Reviewing a nanobody against a Flavobacteriales Rieske domain protein

The target is a Rieske domain-containing protein from Flavobacteriales, and the sequence used here may be just one domain of it. The site is made of loops, which mix hydrophobic side chains with small polar ones. The binder is a nanobody (VHH) of 113 residues.

Target sequence: MKFVKFTNLFLLLFLFACEGDNINNNNPFLPNFSFQVTINTSFPLYSPLQFPGNAVIVNEVNAGILGLVVFNSGSGIFAYDLACPNQTLSSCSTMTLQGIEVKCPCDEATYNLFTGLPSDPQLRYPLRRYRVEVAGATIRIFN

Starting nanobody: EVQLVESGGGVVQPGGSLRLSCVASRIIVKLYVMAWYRQTPGNQRDWLATIFIDGGTNYADSVKGRFTVSRDNAKNTVYLQMNSLRPEDTALYYCRDIWYNYWGQGTLVTVSS

Modelled complex:
């Protein structure tokens, strides 16, 4: 009797797990499509990425939605989309680099490049983050 | 399926002008973020210009002041006006719908003396 009740509860928990799909994987303001781009840190435009604490803008390459910011955190290379993640895309939606943050001109929100999180905890969506593979001077960024 | 068809490419002398057209079907261009890119052989596609739903525009530094993106909503068409063309502007030019990530086939621009 106890095992039958436990089994029924386990099945109910399994069914409810499908309803709680991770909302962080979806952002209604941002399209979600596959891409890849490769940059080379031996080129002067990207050579700052050899050093921790530096970020570069990649907006003259077919990459993501509105371009990329690529950041050397010291623990790895992070890549984020420059599209503001918390409102409908418009001409103000390309974020600007300010030290270790990016700023959305639409609402003045700032996002930390170490975490991708907004400084305002009321904002729902973090920066759109992409996958990164590093091989020597070559950095492959993809979704 | 969305279809984007670029046209207006050709051969032009340095300092010349061309207007590229992107005719869309199965989307209404005023309701989507639309962009222009170009590609040279062996390279990735380079972003040039974007026109947003509100009519605002952004440009790459390499073309700012020389290229203008616009749209004609009655013709469901996006334009790229290219002025003061240089040999380094020689490329295959693409139109893109940002939301669905649809691309046209491209139109070739050659700038040569």
């Amino acid at each position: 009797m106890k095992f039958v009740k436990f089994t029924n509860l386990f099945l109910l928990l399994f069914l409810f797990a499908c309803e709680g799909d991770n909302i962080n994987n979806n952002n209604p303001f941002l399209p979600n499509f596959s891409f890849q781009v490769t940059i080379n840190t031996s080129f002067p435009l990207y050579s700052p990425l050899q050093f921790p604490g530096n970020a570069v803008i990649v907006n003259e390459v077919n990459a993501g939605i509105l371009g990329l910011v690529v950041f050397n955190s010291g623990s790895g290379i992070f890549a984020y989309d420059l599209a503001c993640p918390n409102q409908t895309l418009s001409s103000c939606s390309t974020m600007t680099l300010q030290g270790i943050e990016v700023k959305c001109p639409c609402d003045e929100a700032t996002y930390n490049l170490f975490t991708g999180l907004p400084s305002d905890p009321q904002l729902r969506y973090p920066l759109r983050r992409y996958r990164v593979e590093v091989a020597g001077a070559t950095i492959r960024i993809f979704n | 399926e969305v279809q984007l068809v670029e046209s207006g490419g050709g051969v032009v002398q340095p300092g010349g002008s061309l207007r590229l057209s992107c005719v869309a079907s199965r989307i209404i261009v005023k309701l989507y973020v639309m962009a222009w890119y170009r590609q040279t052989p062996g390279n990735q596609r380079d972003w040039l210009a974007t026109i947003f739903i509100d009519g605002g525009t952004n440009y790459a530094d390499s073309v700012k002041g020389r290229f203008t993106v616009s749209r004609d909503n009655a013709k469901n068409t996006v334009y790229l006006q290219m002025n003061s063309l240089r040999p380094e502007d020689t490329a295959l030019y693409y139109c893109r719908d940002i939301w669905y990530n649809y691309w046209g086939q491209g139109t070739l621009v050659t700038v040569s003396s």

Residues are numbered sequentially along each chain, not by an antibody scheme. Every structure and binding effect described here is computed, and none has been measured.

The starting nanobody meets three stretches of the target. In CDR3, its Trp99 lies against target Phe29, Leu30 and Pro31, and its Asn101 against target Phe33. At a second stretch, nanobody Arg96 hydrogen bonds to the backbone of target Gly64, nanobody Ile98 contacts target Ile65, and framework residues Gln44 and Trp103 meet target Val61 and Asn62, respectively. In CDR2, Phe52 rests on target Leu66 and on a third stretch, Leu89, Ser90 and Ser91, while nanobody Asn58 hydrogen bonds to the backbone of that Ser91.

Each design alters the nanobody and is compared with the reference, meaning the best design up to that point. The starting sequence is the first reference.

The first design makes the change G56R in CDR2, where the glycine only grazes target Ser91. It is predicted to bind far worse, and the reference stays. The model cannot place the variant on the target with confidence. Arginine may be too bulky so close to the target loop, or CDR2 may need a backbone shape that glycine adopts more easily.

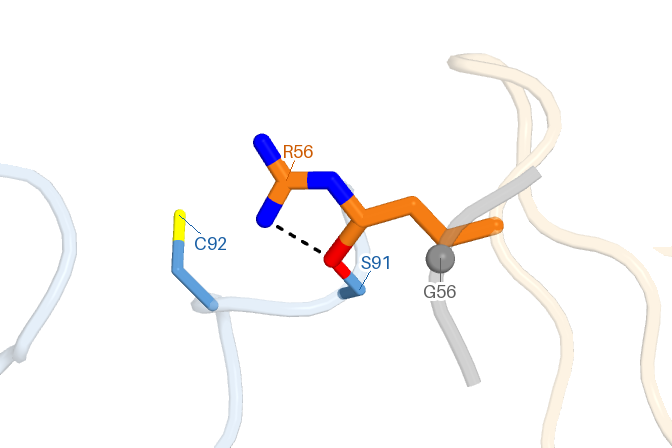
G56R near target Ser91 and Cys92, with the old side chain in gray, the new one in orange and target residues in blue. In every panel, a dashed line is a polar contact in that particular model; the text goes by what most predictions agree on, which may be fewer bonds.

One position along, T57I replaces a threonine that also just brushes target Ser91. This change is predicted to boost binding, and the design becomes the reference. Ile57 makes the same faint contact, so the contacts do not explain the gain. Isoleucine keeps threonine's branched shape while shedding its hydroxyl, which might suit the local structure of the nanobody.

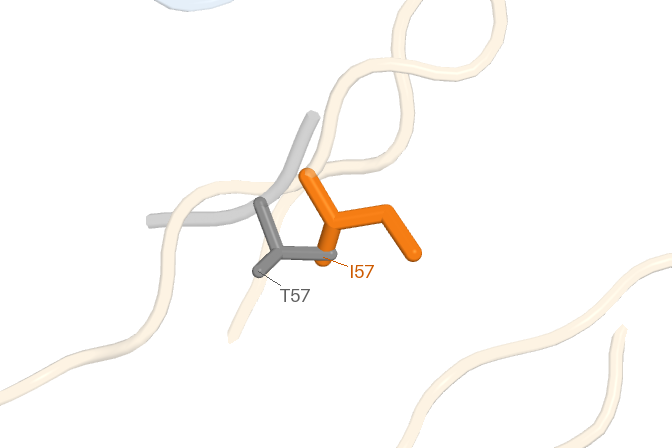
T57I, with no target residue close enough to be drawn.

The next design pairs F52L in CDR2 with N101Y in CDR3. Phe52 sits against target Leu89, Ser90 and Ser91, and Asn101 against target Phe33. The predicted effect is strongly negative, and neither change is kept. No reliable binding arrangement emerges. Leucine lacks the flat ring that covers the target loop, and tyrosine is much larger than asparagine, so either could be responsible.

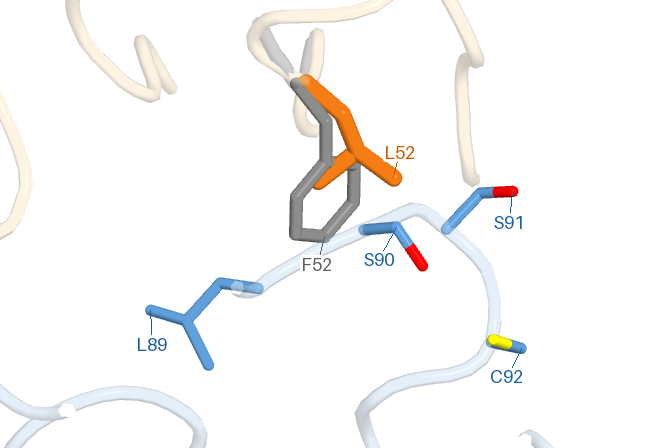
F52L laid onto the earlier design's pose, beside target Leu89, Ser90, Ser91 and Cys92.

Another pairing is Y32S with F52Y. Tyr32, in CDR1, has no consistent contact with the target, while Phe52 covers target Leu89 through Ser91. This design is predicted to bind better, and both changes enter the reference. Ser32 stays clear of the target, Tyr52 covers the same residues as before, and nanobody Arg96 loses its hydrogen bond to target Gly64. Tyrosine preserves the ring and adds a hydroxyl that may suit the serine-rich surroundings, but no new hydrogen bond appears and the credit cannot be split between the changes.

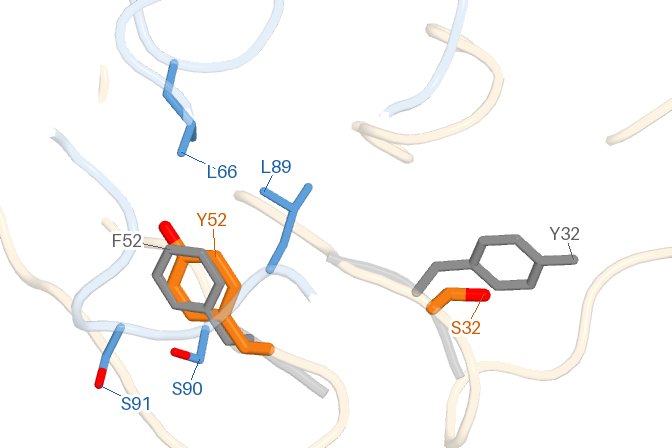
F52Y and Y32S, shown with target Leu66, Leu89, Ser90 and Ser91.

In CDR1, L31D and V33I alter two residues that have no lasting contact with the target. Together they are expected to help, and this design takes over as the reference. Ile33 now reaches target Leu89, while Asp31 remains out of contact. Elsewhere, nanobody Gln44 comes to rest against target Glu60. The extra carbon of isoleucine plausibly closes a gap to the hydrophobic leucine, though aspartate may contribute by making an exposed position polar.

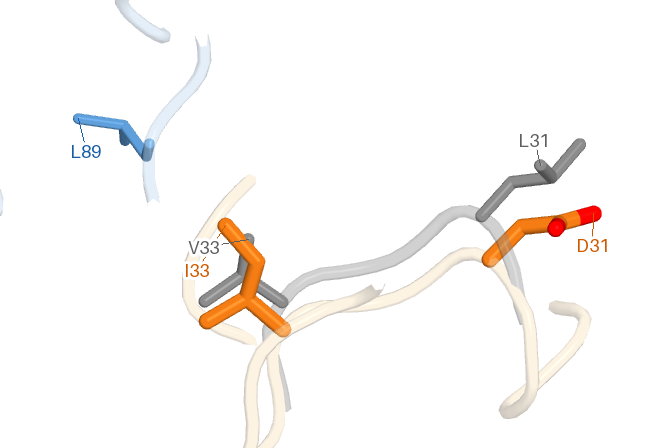
V33I and L31D, shown with target Leu89.

The following design combines I33M with N58R. Ile33 touches target Leu89, and Asn58 lies against target Ser91 and hydrogen bonds to its backbone. The design is much less likely to bind, by the model, and is set aside. Met33 still touches Leu89, but Arg58 leaves Ser91 to contact and hydrogen bond with target Thr94. The long arginine seems to overshoot a backbone partner that asparagine fits well. Methionine's greater flexibility could also carry a cost.

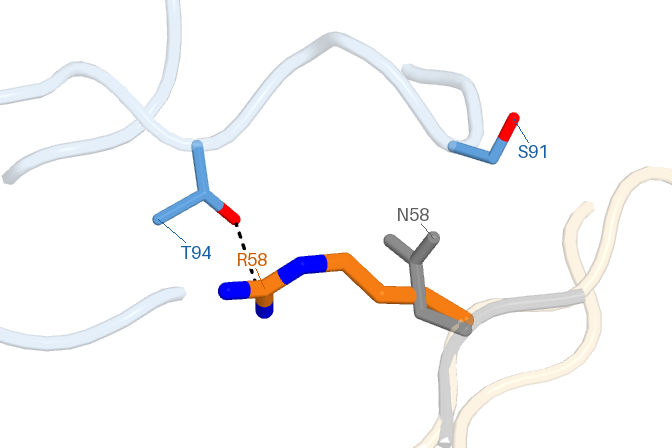
N58R, shown with target Ser91 and Thr94.

In CDR3, R96L comes together with W99F. By now Arg96 only skims target Phe33 and Gly64, whereas Trp99 lies across target Phe29, Leu30 and Pro31. The pair is predicted to diminish binding sharply, so the reference stands. The model finds no convincing placement for the variant. Phenylalanine probably covers less of this hydrophobic patch than tryptophan, although losing the arginine's charge may also disturb CDR3.

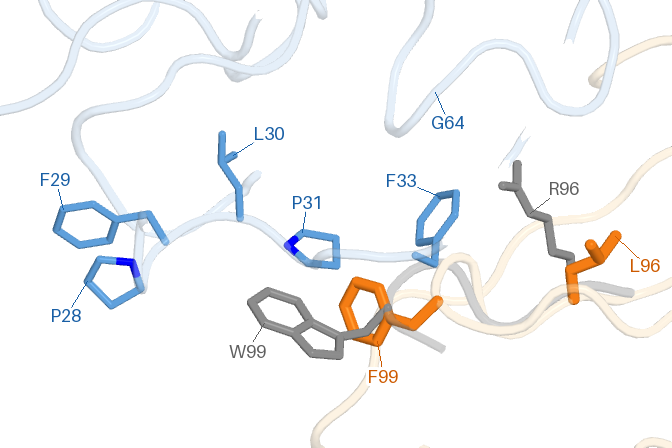
W99F and R96L laid onto the earlier design's pose, with target Pro28 through Pro31, Phe33 and Gly64.

Y52K, made alone, replaces the tyrosine resting on target Leu89, Ser90 and Ser91. It is expected to hurt a great deal and is not retained. The modelled complex becomes too uncertain for its contacts to be read. A flexible, charged lysine is probably a poor substitute for a ring on this uncharged surface, which fits the earlier result for the design carrying leucine here.

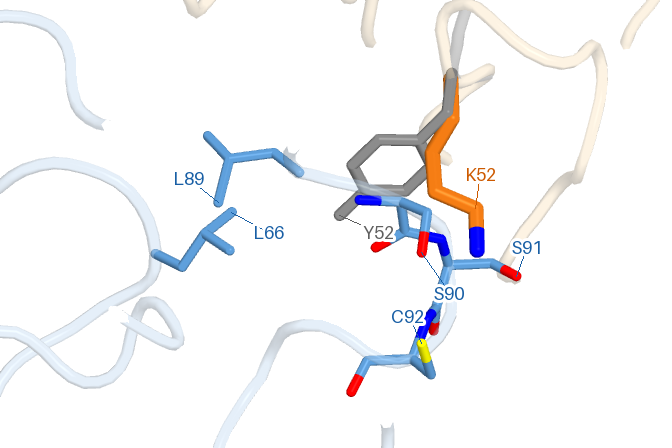
Y52K laid onto the earlier design's pose, with target Leu66 and Leu89 through Cys92.

N58L and I98Y span CDR2 and CDR3. Asn58 holds the hydrogen bond to the backbone of target Ser91, and Ile98 lightly touches target Phe33 and Ile65. The design is predicted to bind much worse, and both changes are dropped. Its position on the target is unresolved. Leucine is close to asparagine in size, but its side chain cannot hydrogen bond, and tyrosine may crowd position 98. Either would account for the loss.

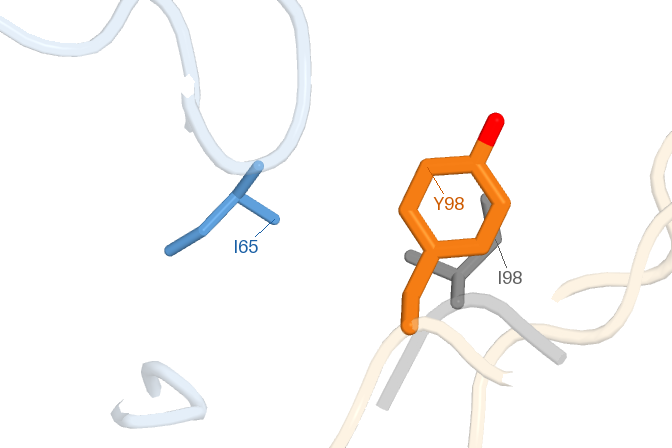
I98Y, shown with target Ile65.

I28N swaps a CDR1 isoleucine that makes no regular contact with the target. The predicted effect is about neutral, and the reference keeps Ile28. Asn28 likewise stays off the target, which probably explains why a hydrophobic and a polar side chain serve about equally well.

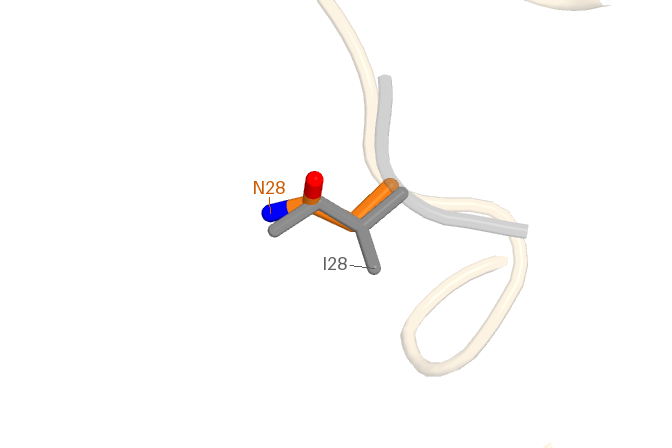
I28N, with no target residue near enough to appear.

Y52F restores the original ring at position 52, this time alongside N101H. Tyr52 lies on target Leu89 through Ser91, and Asn101 on target Phe33. The predicted effect is large and negative, leaving the reference as it is. Phe52 keeps those contacts and adds target Leu66, and His101 still meets Phe33, while nanobody Gln44 loses its contact with target Glu60. These modest differences do not readily explain so large a drop. The missing hydroxyl, the bulkier histidine or both may matter.

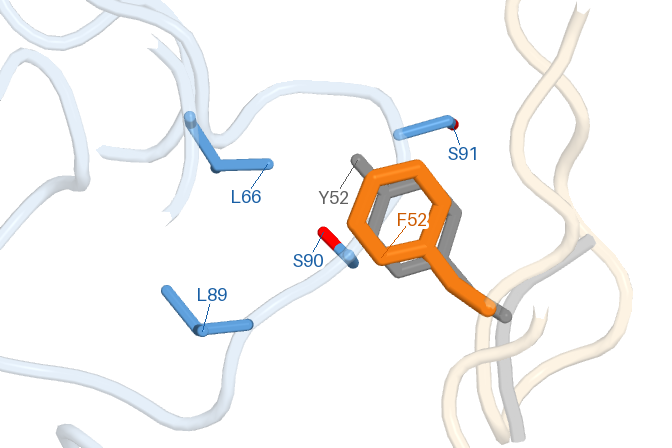
Y52F, shown with target Leu66, Leu89, Ser90 and Ser91.

W99G removes the side chain that spans target Phe29, Leu30 and Pro31. It is predicted to diminish binding greatly, and the tryptophan stays. Gly99 makes only glancing contact with target Pro31 and Phe33. Because this change stands alone, it is the clearest evidence that Trp99 matters, most likely by burying a broad hydrophobic surface. Glycine may also loosen the loop.

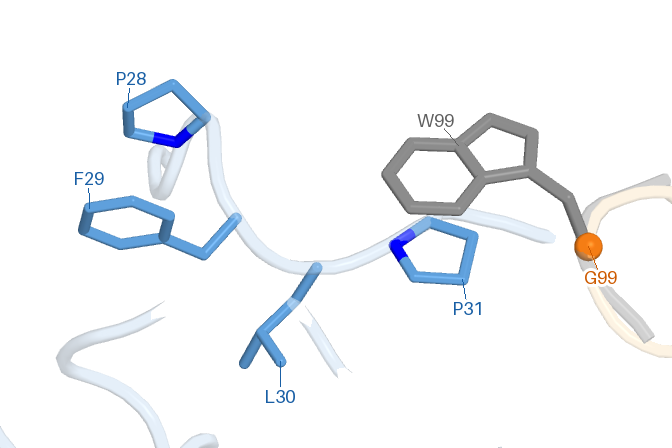
W99G, shown with target Pro28, Phe29, Leu30 and Pro31.

Y52F and W99F put phenylalanine at both aromatic positions, replacing the tyrosine on target Leu89 through Ser91 and the tryptophan on target Phe29 through Pro31. The model rates this design far less likely to bind, and it is not carried forward. Phe52 gains target Leu66 but loses Leu89, and Phe99 retains only target Pro31. Nanobody Arg96 and Asn101 form new hydrogen bonds to target Asn62, and nanobody Ile98 settles against target Ile65. These gains apparently cannot offset the reduced hydrophobic coverage, though neither change is isolated.

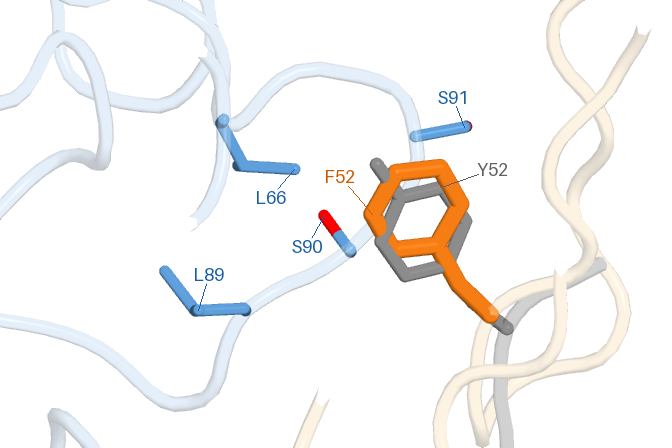
Y52F in this design, shown with target Leu66, Leu89, Ser90 and Ser91.

D54E and W99Y alter a CDR2 aspartate at the fringe of target Ser90 and the tryptophan over target Phe29, Leu30 and Pro31. The combination is expected to hurt badly, and the reference is unchanged. No dependable complex is predicted. Tyrosine, like phenylalanine, offers a smaller ring system than tryptophan, which fits the other results at position 99. An effect of the longer glutamate cannot be excluded.

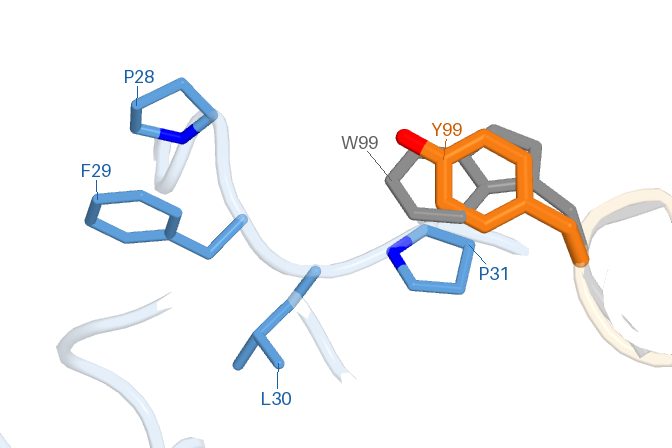
W99Y, shown with target Pro28, Phe29, Leu30 and Pro31.

I98L and N101T are modest substitutions in CDR3, where Ile98 brushes target Phe33 and Ile65, and Asn101 rests against that Phe33. The design is predicted to bind far worse, and neither change is adopted. The model again fails to settle on a placement, so there are no contacts to explain the result. One change removes a branch next to the backbone and the other adds one, which could reshape the loop that presents Trp99.

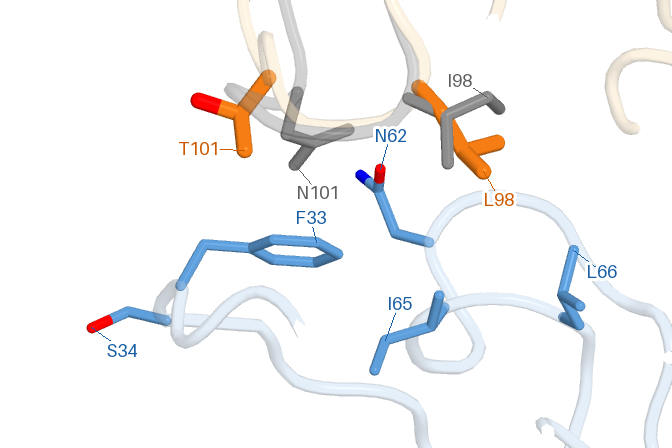
N101T and I98L laid onto the earlier design's pose, with target Phe33, Ser34, Asn62, Ile65 and Leu66.

The best design overall is the one that introduced L31D and V33I, and it also carries Y32S, F52Y and T57I. It is predicted to bind far better than the starting nanobody, although its modelled interface is only moderately confident.

Final nanobody: EVQLVESGGGVVQPGGSLRLSCVASRIIVKDSIMAWYRQTPGNQRDWLATIYIDGGINYADSVKGRFTVSRDNAKNTVYLQMNSLRPEDTALYYCRDIWYNYWGQGTLVTVSS

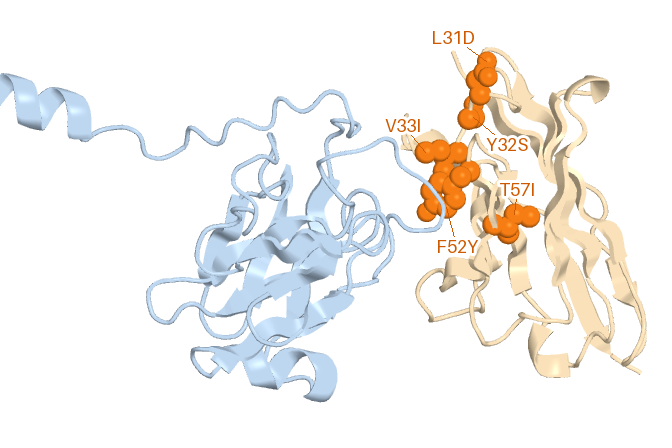
The final complex, with the target in pale blue, the nanobody in pale orange and side chains that differ from the start as orange spheres.

The predictions favor an aromatic side chain at each of two nanobody positions. Position 99 wants tryptophan, broad enough to cover target Phe29, Leu30 and Pro31. Position 52 wants a ring over target Leu89, Ser90 and Ser91, with tyrosine in the best design. Around these, the favored arrangement has hydrophobic Ile33 reaching target Leu89, short polar Asn58 bonding to the backbone of target Ser91, and Asn101 against target Phe33. The framework also takes part: Gln44 hydrogen bonds to target Glu60, and Arg45 and Trp103 lie against target Val61, though none of these was varied.

The predictions argue most directly against arginine at nanobody position 56, lysine at 52 and glycine at 99. They also discourage smaller rings at 99 and replacing Asn58, Ile98 or Asn101, but that evidence comes only from paired changes. The modelled gains come from keeping the main contacts intact, with conservative changes at 33, 52 and 57 and small polar residues at 31 and 32, away from the target.